# Tuning an antibody against a DUF2849 protein

The target, a DUF2849 domain-containing protein from Alphaproteobacteria: MTLQVYTASLLKEGLVAYLCIDTEGSYWSTDLNKAATAETDQAETLKSLAEQAERENIVIAAYAVDVELTENGTRPLENRERIRAYGPTITLPQSSDTKQAIVRAA

The starting antibody Fv: VH: QVQLQQSGAELVKPGASVKLSCKASGYTFTDHSMYWVKQRPGQGLEWIGEIVTRYDFKNFNEKFKSKATLTVDKSSSTAYMQLSSLTSEDSAVYYCTRSYKGAYWGQGTLVTVSA VL: DIQMTQSPASLSVSVGETVTITCRASENIDDKLAWYQQKQGKSPQLLVYAADNLYDGVPSRFSGSGSGTQYSLKINSLQSEDFGSYYCQHKSNLRSTFGGGTKLEIK

Predicted structure:
Amino acid sequence: MTLQVYTASLLKEGLVAYLCIDTEGSYWSTDLNKAATAETDQAETLKSLAEQAERENIVIAAYAVDVELTENGTRPLENRERIRAYGPTITLPQSSDTKQAIVRAA
Amino acid sequence: QVQLQQSGAELVKPGASVKLSCKASGYTFTDHSMYWVKQRPGQGLEWIGEIVTRYDFKNFNEKFKSKATLTVDKSSSTAYMQLSSLTSEDSAVYYCTRSYKGAYWGQGTLVTVSA
Amino acid sequence: DIQMTQSPASLSVSVGETVTITCRASENIDDKLAWYQQKQGKSPQLLVYAADNLYDGVPSRFSGSGSGTQYSLKINSLQSEDFGSYYCQHKSNLRSTFGGGTKLEIK
């Protein structure tokens, strides 16, 4: 089963982020485990939202990543994407203000 | 004032499909996800999945992913669930419920699968 | 997937007693838990949301508590109209899971 998420870099923050969807709309989070996952029949919805976020200057370089769902969360199929999601950590604040970066689309 | 009105009871044969409806009123339909819930006679509640009505985007309990198809018609504020390849295990009451807080439930639709 | 373990499965108690029903989540769910009452033949009715917020119109004898992986619904001074089934539910933006339910019978 092939699932996709959308990743990008947050324009303002410079962080790796993933497209999420909830009842209030779409947003971007640094937590891959919150990312909206789509099979083929829903992939165009994610693409359209990611392209909209680029047009709105929320993110840059948005693209699809193939993933699988595991008992430990969402796992990218390609090693470079696993490293991008979980690899060498740049120093990030670990306060309540920045525990998770969440950027909402308009 | 929020109401979720579900379609009437269904009696269907094994192997058939059925499409259930849930018409919402009293709120802006695209502001809230719709959840679907299964309850077999004398048993507990099982979450089937949700549809994010704004984007027609679905999330499923893995158990039901190949069984249920969720859709919406935004113009009529109606959510639908189609159940395919019905077996006796699918005989249940099916509820729609608005996701936020869980305060609003449809009245339920009884589906009976009988040879 | 998150597992919700609800206990006890059933209780038989007298009017005026205090009842506690528990739900344990397989992982931290950050208070994203609701409690429902269901009378036979009826839709579930919300009692508590976000672990400890009593829904409008629900009698104050009901209360929710807990955090992390452990949550409880308490019914003080049980009334005859409180019989039925009770369910916890975890909700997130990707998933939801119900507990197995508790059937509450009044002696």

The site centres on target Ile21 and the neighbouring loop of Thr23 and Glu24, with a helix alongside carrying Thr45, Leu46 and Leu49. The antibody initially meets it mainly through CDR-H2, the second binding loop of VH. Numbering is sequential along each chain.

Every structure and every change in binding described here is computed, and none has been checked by measurement. Each candidate is made from, and compared with, the best design so far, called the parent.

## CDR-H2 and the target's helix

What happens on changing VH aspartate 56 to lysine? The aspartate only grazes target Gln42.

Prediction: Computed binding goes down, and the candidate cannot be placed reliably. So faint a contact does not explain the loss.

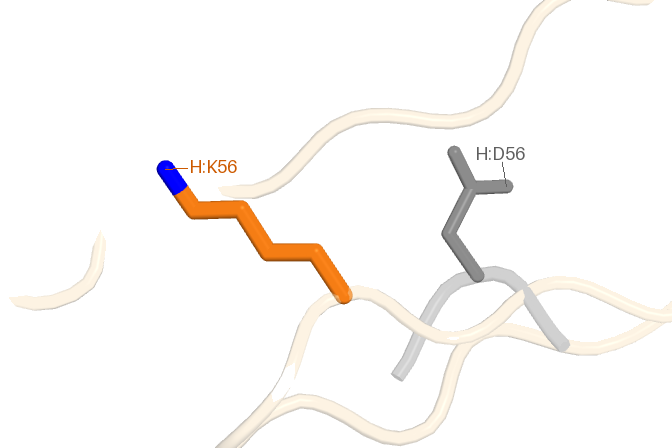
VH aspartate 56 to lysine, with the old side chain gray and the new one orange; target residues, blue in close-ups, are too distant to appear here. Only one of the repeated predictions is pictured each time, with dashes for its possible hydrogen bonds; a bond that most other predictions lack is treated as absent in the text.

What about VH phenylalanine 57 to tryptophan, together with VL serine 92 to aspartate? The phenylalanine nestles among target Ile21, Ala36, Ala38, Gln42, Thr45 and Leu46, while the serine has no lasting contact.

Prediction: The modelled interface deteriorates, leaving the docking uncertain. Tryptophan may be too large for this mostly nonpolar pocket, although the VL mutation could also contribute.

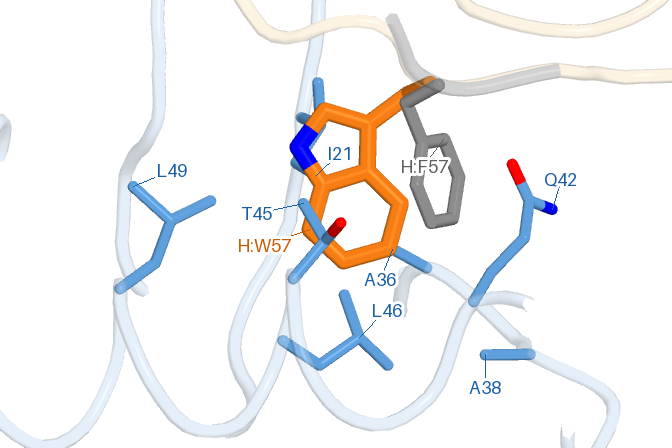
VH phenylalanine 57 to tryptophan, overlaid on the parent's pose, among target residues including Ile21, Ala36, Ala38 and Leu46.

## Around target Ile21, Asp22 and Thr23

How does the design respond to VH serine 33 to glycine? This CDR-H1 serine just brushes target Thr23.

Prediction: Computed binding goes up, and this candidate becomes the parent. Glycine touches the threonine just as lightly, so its own contacts offer no explanation. Removing the side chain may give the target's loop room to settle.

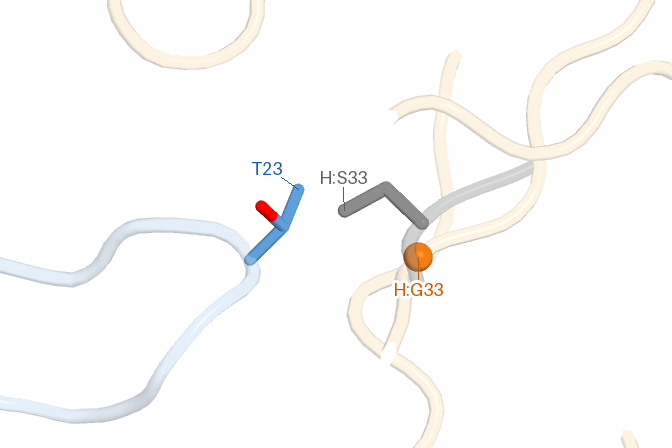
VH serine 33 to glycine, beside target Thr23.

What follows from VH valine 52 to threonine? In the parent, this CDR-H2 valine rests against target Ile21 and Asp22.

Prediction: Computed binding goes down sharply, and no dependable pose emerges. Threonine has nearly valine's shape but replaces a methyl with a hydroxyl, which probably sits poorly against the greasy isoleucine.

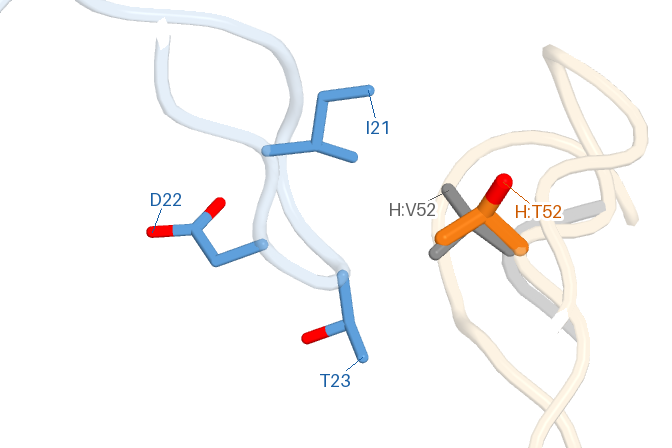
VH valine 52 to threonine, overlaid on the parent's pose, with target Ile21, Asp22 and Thr23.

And VL asparagine 93 to leucine, in CDR-L3? The asparagine lightly touches target Ile21, Asp22, Tyr27 and Lys34.

Prediction: The modelled interface deteriorates badly. The new contacts cannot be read with confidence, but leucine's side chain makes no hydrogen bonds, a plausible handicap among mostly polar neighbours.

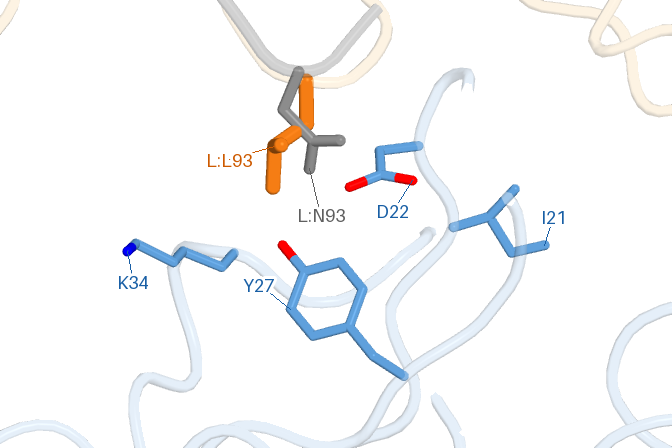
VL asparagine 93 to leucine, near target Ile21, Asp22, Tyr27 and Lys34.

## The VH loops along target Asp22 to Ser26

What do VH serine 99 to glycine and VH tyrosine 100 to lysine do together? In CDR-H3, the serine lies against target Thr23 and the tyrosine skims target Glu24.

Prediction: The modelled interface improves, and both mutations are carried forward. VH Lys100 forms a salt bridge with target Asp22, VH Gly99 only grazes target Thr23, and VL Asn93 gains a hydrogen bond to target Tyr27. A positive charge seems suited to this acidic stretch, but neither mutation can be credited alone.

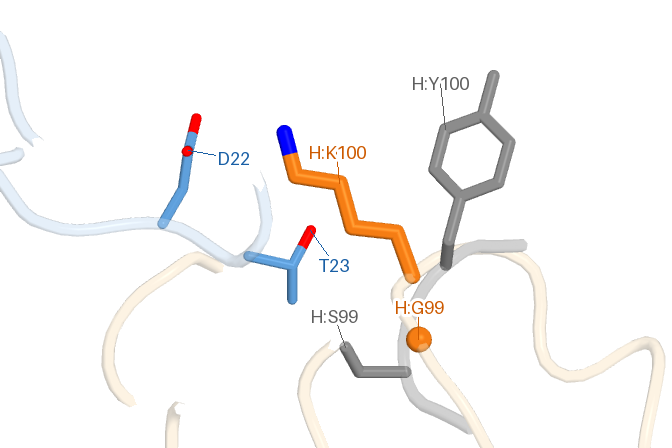
VH serine 99 to glycine and tyrosine 100 to lysine, with the old binder overlaid on the new pose, beside target Asp22 and Thr23.

How does VH tyrosine 55 to proline fare? This CDR-H2 tyrosine presses against target Ile21, Gly25, Ser26 and Leu49, and hydrogen-bonds to that serine's backbone.

Prediction: Computed binding goes down steeply, with no trustworthy placement for the antibody. Proline offers neither the aromatic surface nor the hydroxyl, and its constrained backbone may also bend the loop.

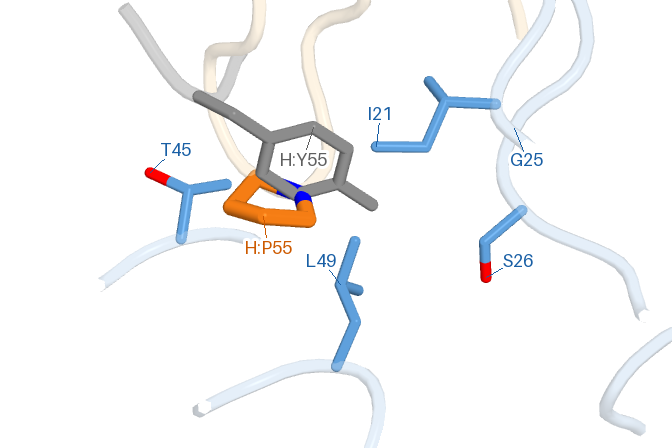
VH tyrosine 55 to proline, with target Ile21, Gly25, Ser26, Thr45 and Leu49.

What comes of pairing VH aspartate 31 to glutamate with VH arginine 54 to serine? Both make glancing contacts, the aspartate with target Thr23 and Glu24, the arginine with target Glu24 and Gly25.

Prediction: The modelled interface deteriorates severely, and its geometry becomes uncertain. Removing a positive charge and lengthening an acidic side chain near target Glu24 could both be unfavourable, but their effects cannot be separated.

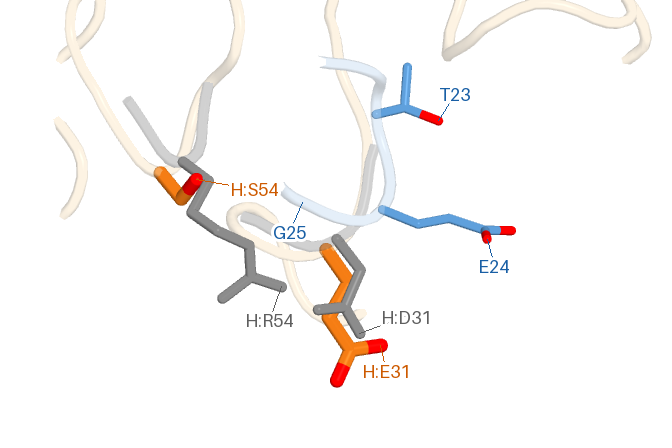
VH aspartate 31 to glutamate and arginine 54 to serine, overlaid on the parent's pose, near target Thr23, Glu24 and Gly25.

What does VH valine 52 to threonine do alongside the new CDR-H3? The valine now leans on target Ile21, Asp22 and Thr23.

Prediction: Once more, computed binding goes down. Of those three neighbours, threonine stays snug against only the isoleucine. Its showing in both parents suggests that this spot needs a nonpolar side chain as well as the shape.

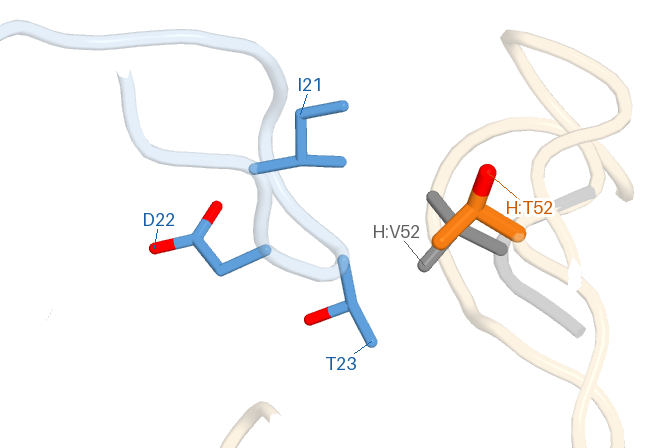
VH valine 52 to threonine, beside target Ile21, Asp22 and Thr23.

What about VH histidine 32 to asparagine? This CDR-H1 histidine makes only faint contact with target Thr23.

Prediction: Computed binding stays about level, and the parent is retained. Asparagine keeps the faint contact, while the salt bridge between VH Lys100 and target Asp22 disappears, suggesting that this bridge is dispensable.

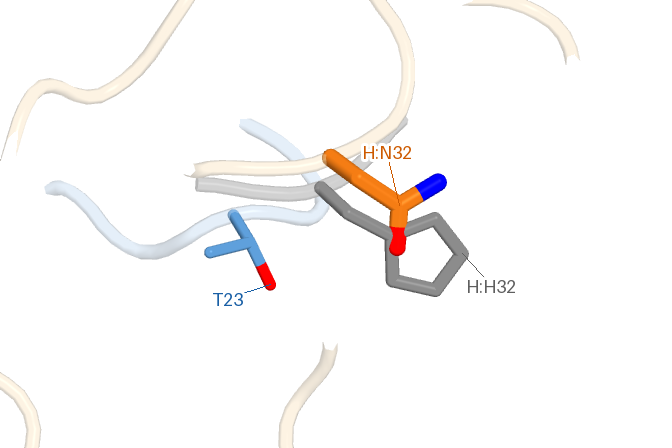
VH histidine 32 to asparagine, next to target Thr23.

What happens when VH arginine 54 to lysine comes with VL aspartate 52 to serine? The arginine brushes target Glu24 and Gly25, and the aspartate, in CDR-L2, has no consistent target partner.

Prediction: Computed binding goes up, so both mutations join the parent. The lysine keeps the same light contacts, the serine finds no partner either, and VH Lys100 loses its bridge to target Asp22. These contacts do not explain the gain, though shedding a negative charge might help against an acidic site.

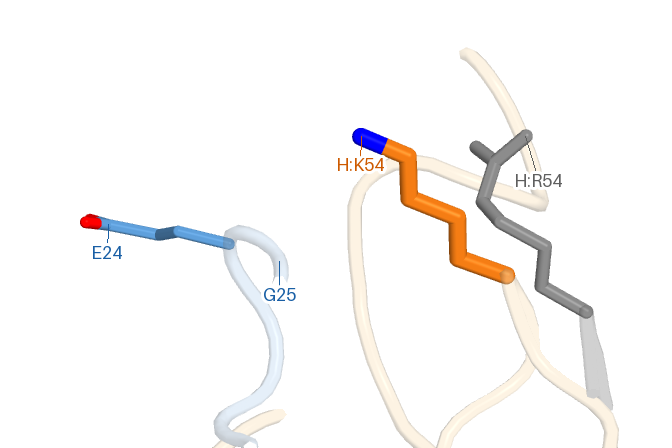
VH arginine 54 to lysine, near target Glu24 and Gly25.

## VL beside target Tyr27 and Lys34

How does VL asparagine 93 to serine play out? The asparagine now hydrogen-bonds to target Tyr27 and to the backbone of target Lys34.

Prediction: The modelled interface deteriorates. Serine makes neither bond and merely skims target Ile21, Asp22, Tyr27 and Lys34. Polarity alone seems insufficient, and the amide's reach and ability to bond in two directions probably matter.

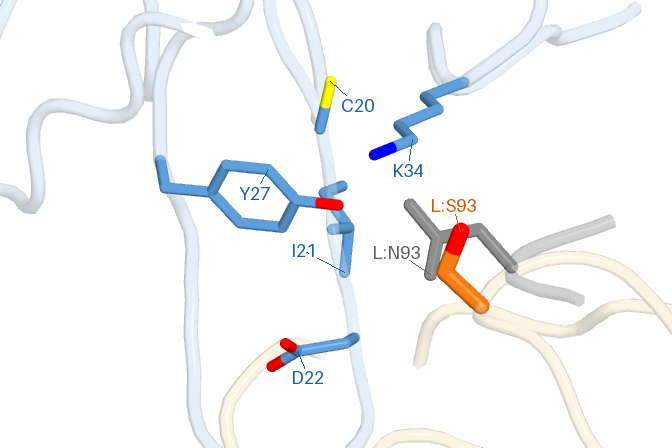
VL asparagine 93 to serine, with target Cys20, Ile21, Asp22, Tyr27 and Lys34.

What is the effect of VL lysine 32 to glutamate? This CDR-L1 lysine sits close to target Lys34.

Prediction: The modelled interface improves, and the glutamate is kept. It touches target Lys34 only lightly, without a salt bridge, so the likeliest benefit is relief from repulsion between two positive charges.

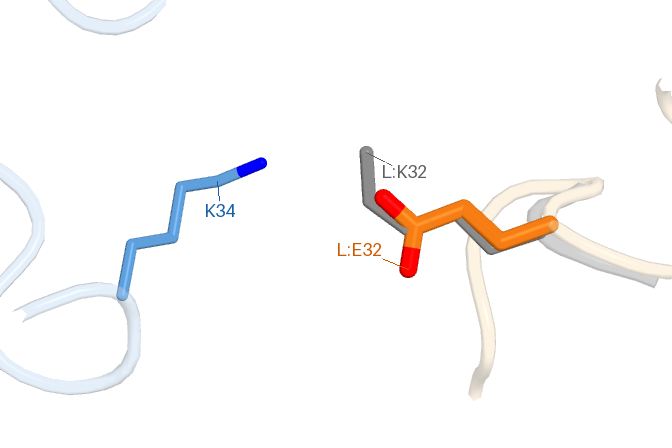
VL lysine 32 to glutamate, beside target Lys34.

## The centre of the site

What does VH glycine 33 to serine, restoring the starting residue, do in this parent? The glycine is in slight contact with target Thr23.

Prediction: Computed binding goes down, so glycine stays. Serine fits against target Thr23 and hydrogen-bonds to it, but VH Val52 loses its packing against target Asp22, and VH Tyr55 loses a hydrogen bond to target Ser26. The local gain apparently comes at the expense of CDR-H2's fit.

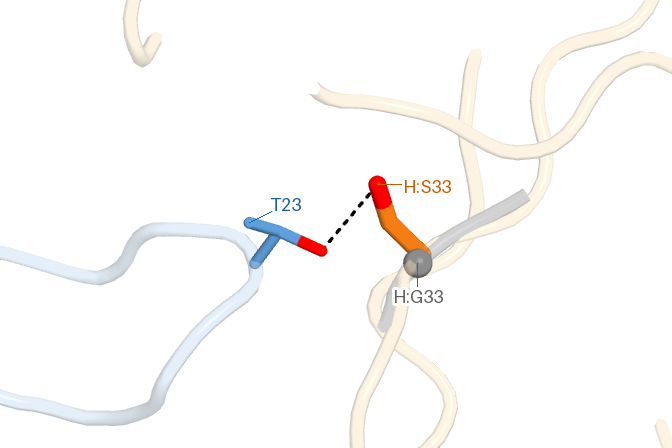
VH glycine 33 to serine, next to target Thr23.

And VH valine 52 to tyrosine, combined with VL asparagine 93 to phenylalanine? The valine sits against target Ile21, Asp22 and Thr23, while the asparagine bonds to target Tyr27 and the backbone of target Lys34.

Prediction: Computed binding goes far down, and the model finds no convincing arrangement. Tyrosine may crowd the valine's niche, and phenylalanine cannot supply the amide's hydrogen bonds. Either or both could be responsible.

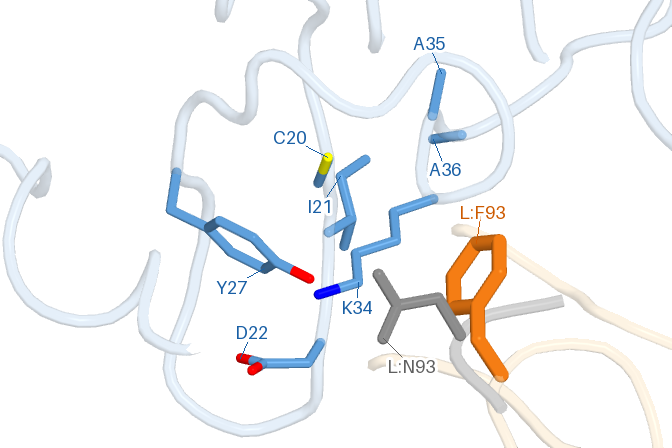
VL asparagine 93 to phenylalanine, among target residues including Ile21, Asp22, Tyr27 and Lys34.

## The whole interface

The best design overall: VH: QVQLQQSGAELVKPGASVKLSCKASGYTFTDHGMYWVKQRPGQGLEWIGEIVTKYDFKNFNEKFKSKATLTVDKSSSTAYMQLSSLTSEDSAVYYCTRGKKGAYWGQGTLVTVSA VL: DIQMTQSPASLSVSVGETVTITCRASENIDDELAWYQQKQGKSPQLLVYAASNLYDGVPSRFSGSGSGTQYSLKINSLQSEDFGSYYCQHKSNLRSTFGGGTKLEIK

It carries VH serine 33 to glycine, arginine 54 to lysine, serine 99 to glycine and tyrosine 100 to lysine, plus VL lysine 32 to glutamate and aspartate 52 to serine. Its computed binding is far better than the starting design's, and its interface is modelled with confidence.

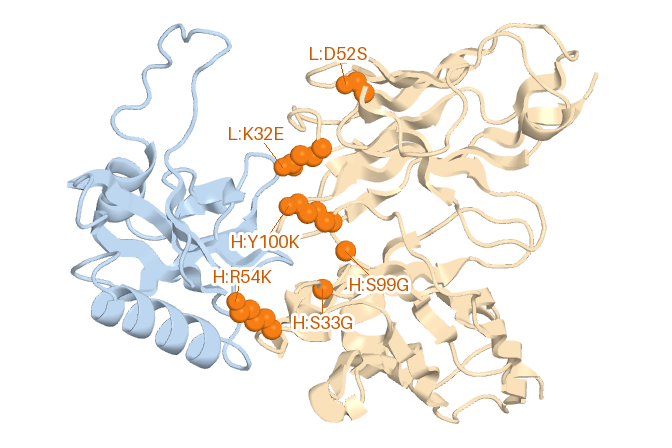
The final complex, with the target pale blue, the binder pale orange and side chains that differ from the start as orange spheres.

## What this target wants

The predictions favor an interface built on CDR-H2, with three side chains gathered around target Ile21. VH Val52 supplies a compact nonpolar surface, VH Tyr55 combines aromatic packing with hydrogen bonding to target Ser26, and VH Phe57 fills the pocket beside the helix. In support, VH Tyr35 rests on target Thr23, the backbone of VH Lys58 bonds to target Gln42, and VH Lys65 pairs with target Glu39.

On VL, they favor asparagine at 93, linking target Tyr27 and the backbone of target Lys34, and glutamate over lysine at 32. Beside target Thr23, glycine is preferred to serine at VH 33. VH Lys54, Gly99 and Lys100 and VL Ser52 also belong to the favored design, though each is supported only as half of a pair.

The modelled results argue against threonine at VH 52, proline at VH 55, lysine at VH 56, and leucine or serine at VL 93. Larger aromatic residues at VH 52, VH 57 and VL 93 look risky too, on the weaker evidence of paired mutations. An added hydrogen bond is also best avoided if it unsettles the CDR-H2 contacts.